Reading the interface between a minibinder and a CheW-like domain

The starting design is a helical minibinder of 91 residues, set against a bacterial CheW-like domain-containing protein.

Target sequence: MDVAAQPQQSIHLIEIPTDRLPLLVPSATIAEVVNVGELSPLPLAPPWVLGVIGWRTKAVVVVSFEALLAGAITMPGPRSKIIVFYPLPGADDGGFFGVLSTRDPQPHVIDSNSDLVPNAAGAVESDYVAATVKLREKTLLIPDMGALKTVFYP

Starting design: GYRRFLREFLREFMRAGRDLDALRRLARRLIREFRREIERRERSGSSSPEEIREAREVLREMERAFEKAKGAPPDPRELLFFGIKFYMTTL

The predicted pose of the binder on its target:
Amino acid sequence: MDVAAQPQQSIHLIEIPTDRLPLLVPSATIAEVVNVGELSPLPLAPPWVLGVIGWRTKAVVVVSFEALLAGAITMPGPRSKIIVFYPLPGADDGGFFGVLSTRDPQPHVIDSNSDLVPNAAGAVESDYVAATVKLREKTLLIPDMGALKTVFYP
Amino acid sequence: GYRRFLREFLREFMRAGRDLDALRRLARRLIREFRREIERRERSGSSSPEEIREAREVLREMERAFEKAKGAPPDPRELLFFGIKFYMTTL
Repeated sequence: MDVAAQPQQSIHLIEIPTDRLPLLVPSATIAEVVNVGELSPLPLAPPWVLGVIGWRTKAVVVVSFEALLAGAITMPGPRSKIIVFYPLPGADDGGFFGVLSTRDPQPHVIDSNSDLVPNAAGAVESDYVAATVKLREKTLLIPDMGALKTVFYP
Repeated sequence: GYRRFLREFLREFMRAGRDLDALRRLARRLIREFRREIERRERSGSSSPEEIREAREVLREMERAFEKAKGAPPDPRELLFFGIKFYMTTL
């Protein structure tokens, strides 16, 4: 076997489907993928906050990232999941938070030989998007994790 | 800081397109800034010795990819991979 033809470095990512463009996040940031149960309303929250769930004795706020970007309300469907994230780095008083996944999330292992390229033509302009990329035929959004800290830990 | 540099790097990479000189400058900046961040974390003790060792292995791979003696231009796919990797792994 010609091991020299294989890259030595890879990254493990999770694709989070939405009704528009899926997200791409590091696998290590995800604590658990859970079924959407009952979401408790959070009065006066922005429309992109879907509610709160109880998870492992914690209250976890759940958002729709695509609603954050577009302002449109996205509701869970029959195949939806909640992706529970570990607290973001540098937010010492931050907690776990959830992001709506409209379908089962999909793992990806990416290396320097993968067909991951920038997608300038499909670029999404948002404070919450660090990059818009293309993997094979699919356009995906890389969230700006620093900007998300201000959303989840105001 | 380093995280702000990585966000700006991704934006500049998206704009560079097929401009080989811009890609070469971006590759050199990425290597330089990553080396500095490794050194900062090693001095401060904010990363474990194992994390530092792993980061230096990544740096070596990146140097092999972009600092070739033959002067070959950086492969845009490899450059994007490293930019995204660093942005998403926080080191």

The binder's fourth helix lies across target strands bearing I11, L116 and I142. Its first helix reaches target P118 and D144, and its third meets target Q9. None of these binders has been made or tested, and all structures and outcomes are computed. Each trial makes replacements in the parent, the best design so far.

Q: Binder T90, in helix 4, has no steady contact with the target. Is T90M predicted to be tolerated without loss of affinity?

A: Yes, and predicted affinity improves, so T90M is kept. Methionine makes no lasting contact either, although binder R3 and L6 gain packing. Any benefit is probably indirect, perhaps because methionine favors a helix more than threonine does.

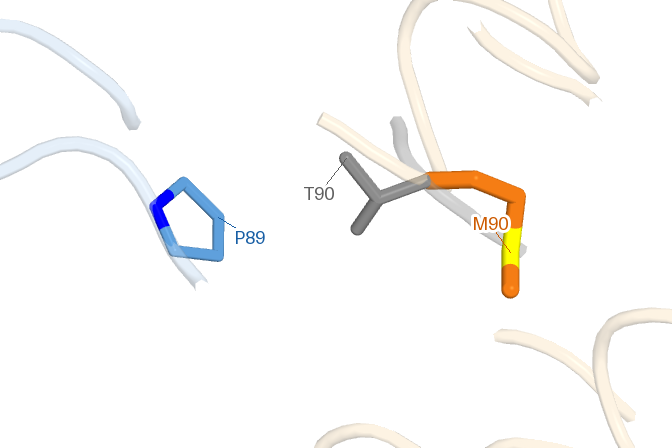
T90M near target P89, with the old side chain gray, the new one orange and target residues blue. In every panel, a dashed line is a polar contact in that particular model; some don't hold up in repeat predictions, and the text doesn't count them.

Q: Binder E61 rests against target Q9, and binder I84 against target I11 and L116. Is E61T/I84Q expected to hurt or help binding?

A: It hurts badly in the model, which finds no reliable placement, and the parent stands. A polar glutamine among greasy side chains is a likely cause, though E61T may contribute.

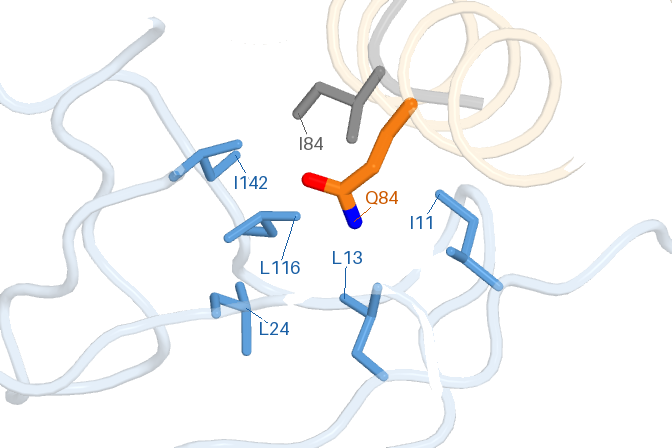
I84Q in the parent's pose, among target I11, L116 and I142.

Q: Binder L10 touches target A131, binder E78 grazes target S112, and binder M88 meets target I11, L13, P26 and I142. Does L10V/E78P/M88F improve the modelled fit?

A: Yes, predicted binding improves, and all three are carried forward. V10 contacts target P118, P78 settles against target S112, and F88 keeps methionine's partners. A rigid ring may fill that hydrophobic patch better, but the credit cannot be divided.

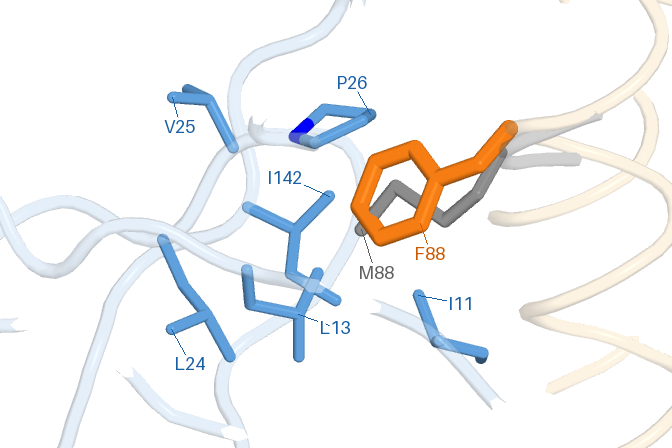
M88F beside target I11, L13, P26 and I142.

Q: Binder L6 contacts target A130, A131 and I142, while binder F81 spans target Q9 to I11 and I110 to S112. Does predicted affinity survive L6V/F81E?

A: No, it falls sharply, with no dependable binding arrangement, and both are dropped. Glutamate probably pays for burying a charge near target D111, and the shorter valine may also lose packing.

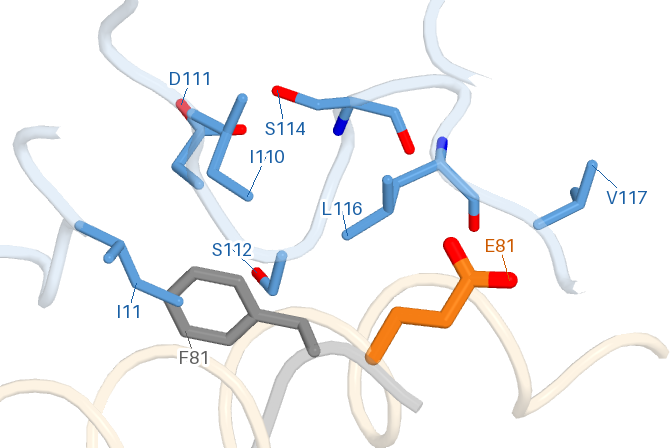
F81E in the parent's pose, near target I11, I110, D111 and S112.

Q: Binder F13 lies on target P118. In binder helix 3, E61 touches target Q8 and hydrogen-bonds to Q9's backbone, and R64 brushes target Q6. Should F13Y/E61R/R64L hurt or help in the model?

A: It hurts predicted binding, so the parent stays. Y13 and L64 keep the old contacts, while R61 touches target P7 and Q9 without the hydrogen bond. Arginine cannot accept that bond as glutamate can, which may explain part of the decline.

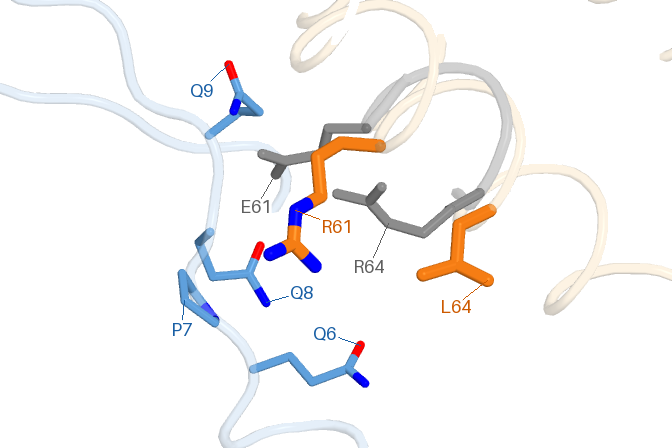
E61R and R64L alongside target Q6, P7, Q8 and Q9.

Q: Binder F13 still lies on target P118. Does F13L alone improve modelled complementarity?

A: Yes, predicted binding improves, and F13L joins the parent. Leucine keeps the proline contact, binder R77 forms a salt bridge with target D115, and binder L80 reaches target V133. The smaller side chain may let helix 4 settle closer, though binder L6 and R7 lose some contacts.

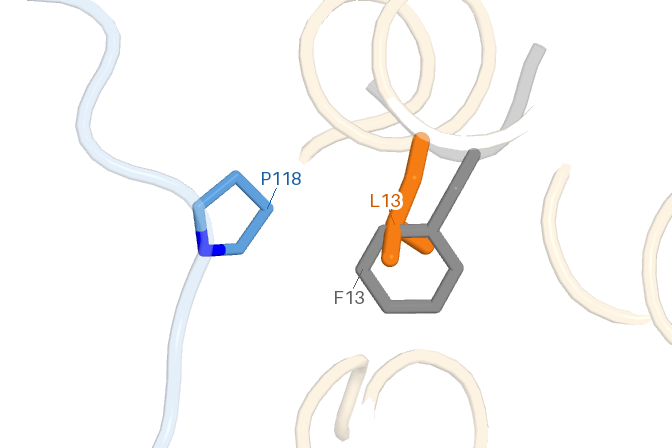
F13L next to target P118.

Q: Binder L13 contacts target P118, binder F81 covers the patch around target I11 and I110, and binder L91 touches target M145. Is L13R/F81Q/L91F tolerated in the prediction?

A: No, computed affinity drops steeply, no convincing complex emerges, and the parent remains. Two hydrophobic contacts turn polar at once. This second setback with a polar residue at 81 suggests the ring matters, although neither trial isolates it.

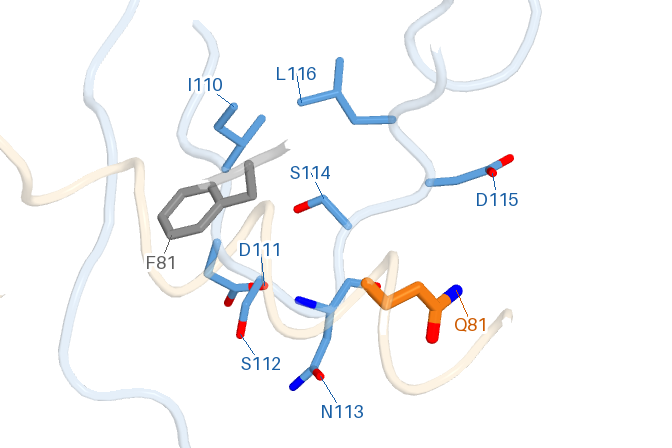
F81Q in the parent's pose, near target I110, D111, S112 and L116.

Q: Binder I84 sits against target I11 and I142. Binder K85 also touches I11 and hydrogen-bonds to the backbone of target S10. Does I84V/K85Y hurt or help predicted binding?

A: Neither, so the parent is retained. V84 keeps only I142, and Y85 merely skims S10 and I11. Contacts regained by binder L6 and R7 may offset those losses.

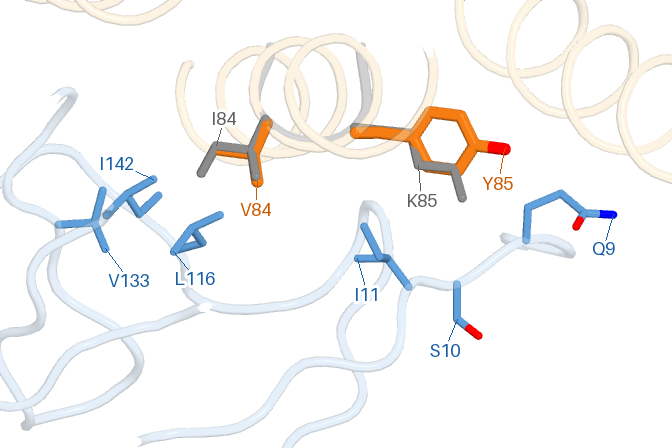
I84V and K85Y with target S10, I11 and I142.

Q: Starting again from binder K85, with its hold on target S10 and I11, does K85I improve the modelled interface?

A: No, predicted binding worsens, and it is discarded. Isoleucine touches I11 but cannot make the hydrogen bond, and binder F81 loses target Q9, S10 and I11. Since tyrosine also lacked that bond, the branched side chain disturbing nearby packing may be the better explanation.

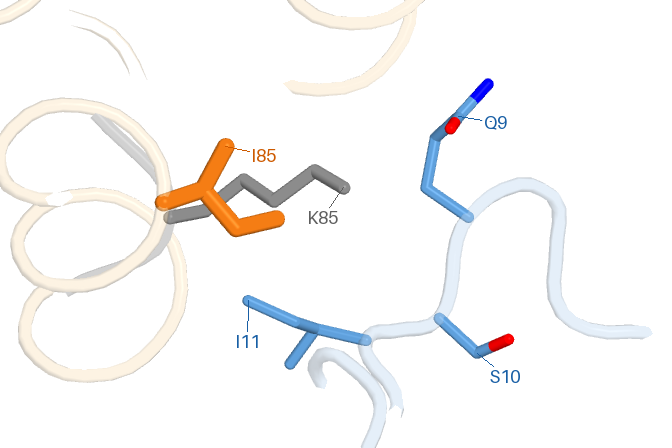
K85I facing target Q9, S10 and I11.

Q: Is K85Y alone, at the same contact with target S10 and I11, expected to preserve affinity?

A: Yes, predicted affinity is about unchanged, and the parent keeps lysine. Tyrosine leans on I11 without bonding to S10, so that bond appears dispensable. Comparison with I84V/K85Y also suggests that valine at binder position 84 costs little.

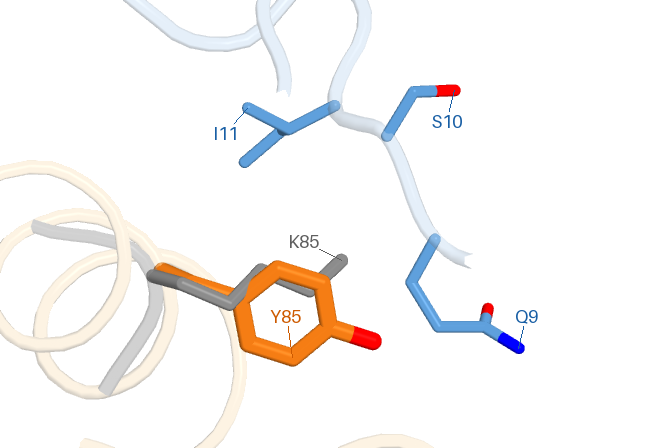
K85Y facing target Q9, S10 and I11.

Q: Binder L13 touches target P118, binder K68 has no lasting target contact, and binder R77 pairs with target D115 and lies against V117. Does L13V/K68W/R77S hurt or help modelled binding?

A: It hurts, and the parent is unchanged. V13 still meets P118, and W68 finds no steady partner. S77 hydrogen-bonds to the backbone of target S114 and L116, which may not repay the lost salt bridge and packing, though the other replacements could share responsibility.

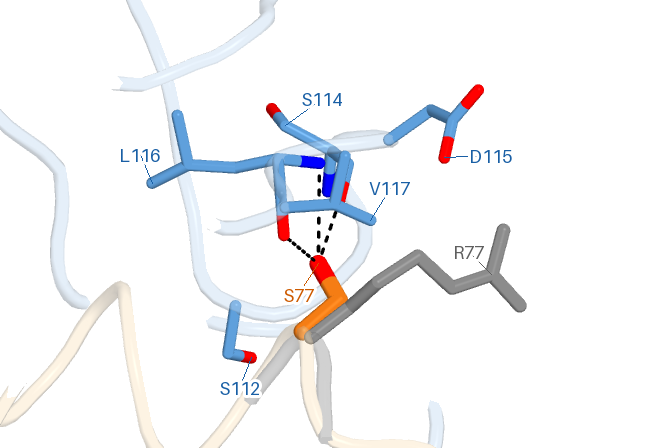
R77S beside target S114, D115, L116 and V117.

Q: Binder Y87 nestles against target A130 and I142 and hydrogen-bonds to the backbone of target P143 and M145. Does Y87I improve the predicted fit?

A: No, predicted binding is far worse, and tyrosine stays. Isoleucine only grazes I142 and loses both bonds, while binder F81 and I84 shed contacts around target Q9 to I11. The damage may come from this wider loosening of helix 4.

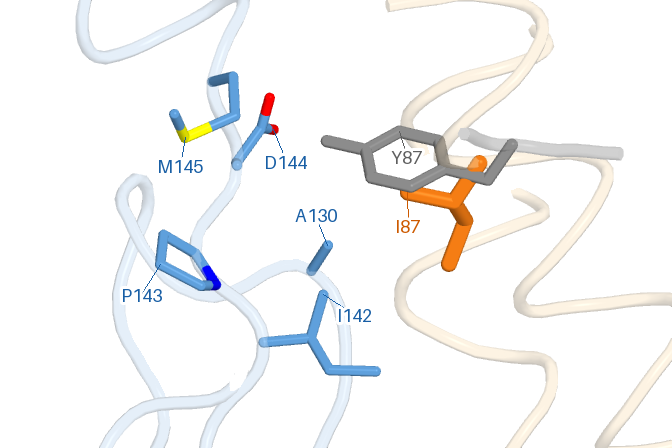
Y87I near target A130, I142, P143 and M145.

Q: Binder M14 touches target P118 and A120, while binder K68 has no steady target partner. Is M14A/K68R tolerated without loss of predicted affinity?

A: Yes, predicted affinity even rises, and both enter the parent. A14 keeps P118 alone, and R68 stays clear of the target. The contacts do not explain the gain, but a long side chain seems unnecessary at 14.

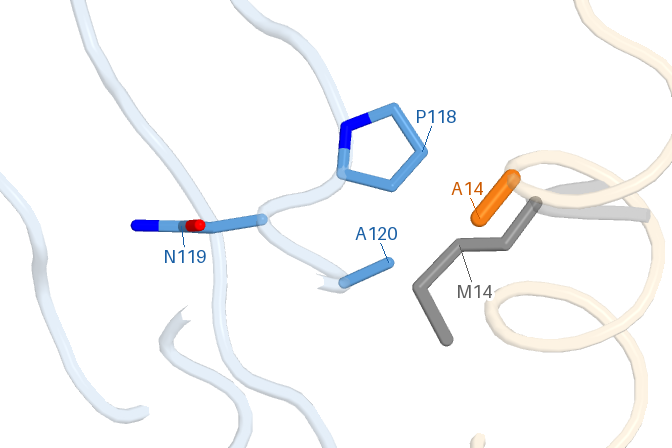
M14A beside target P118, N119 and A120.

Q: Binder R7 forms a salt bridge with target D144 and a hydrogen bond to V129's backbone. Binder K85 contacts target Q9, S10 and I11. Is R7E/K85Y predicted to hurt or help?

A: It hurts greatly, leaving no trustworthy modelled complex, and is dropped. K85Y was neutral in an earlier parent, so suspicion falls on R7E, which would set a negative charge against D144.

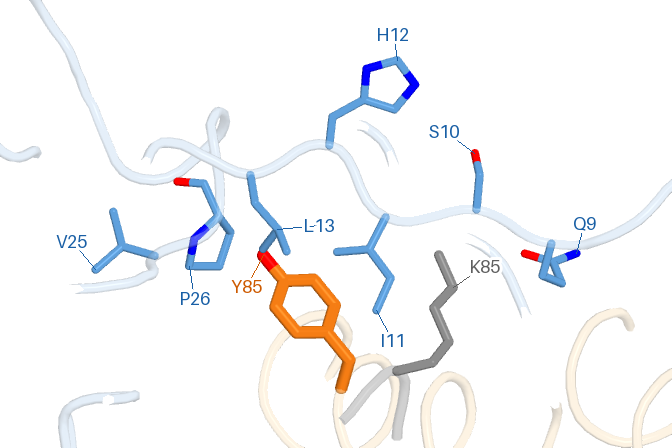
K85Y in the parent's pose, near target Q9, S10 and I11.

Q: Binder Y87 still contacts target A130 and I142 and the backbone of P143 and M145. Does Y87V improve modelled complementarity?

A: No, predicted binding is about the same, and the parent stands. Valine makes no steady target contact, so tyrosine's bonds are apparently not essential here. Unlike isoleucine, it leaves the packing of binder F81 and I84 intact. The parent has also changed, however, and the contrast remains uncertain.

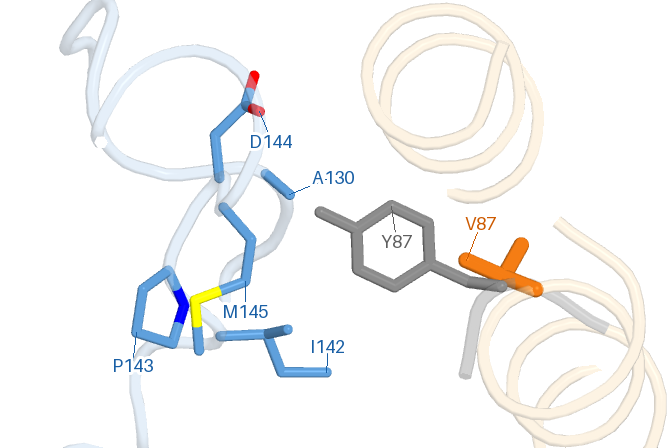
Y87V near target A130, I142, P143 and M145.

Q: Binder L6 touches target A131, and binder A69 has no lasting target contact. Can L6F/A69L be made without losing predicted affinity?

A: Yes, predicted affinity improves, and both are kept. F6 covers target A130 and A131, binder R3 gains a salt bridge with target D144, and L69 remains off the interface. The small alanines plausibly leave room for a ring, though A69L might help indirectly.

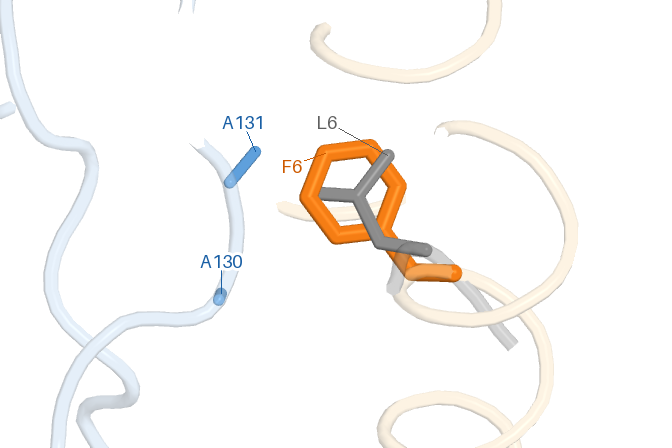
L6F over target A130 and A131.

The best design overall carries L6F/L10V/F13L/M14A/K68R/A69L/E78P/M88F/T90M. It is predicted to bind far better than the start, with a confidently modelled interface.

Final design: GYRRFFREFVRELARAGRDLDALRRLARRLIREFRREIERRERSGSSSPEEIREAREVLREMERAFERLKGAPPDPRPLLFFGIKFYFTML

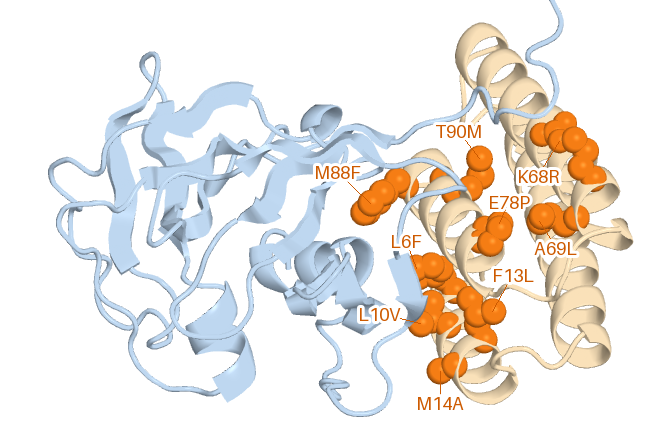
The final complex, with the target pale blue, the binder pale orange and side chains that differ from the start as orange spheres.

Against this target, the predictions favor a hydrophobic face on binder helix 4: L80 on target L116 to P118, F81 between target I11 and I110, isoleucine or valine at 84, and F88 on target L13, P26 and I142. On binder helix 1, they favor a ring at 6 over target A130 and A131, and modest nonpolar residues at 10, 13 and 14 around target P118.

At the rim, the favored binder has R3 and R7 facing target D144, R77 near target D115, and E61 by target Q9. Binder position 85 accepts lysine or tyrosine, and tyrosine is the safer choice at 87, although valine is tolerated once. The predictions argue against isoleucine at either position. With less certainty, because the replacements came in groups, they also argue against polar residues at 81 or 84 and a negative charge at 7.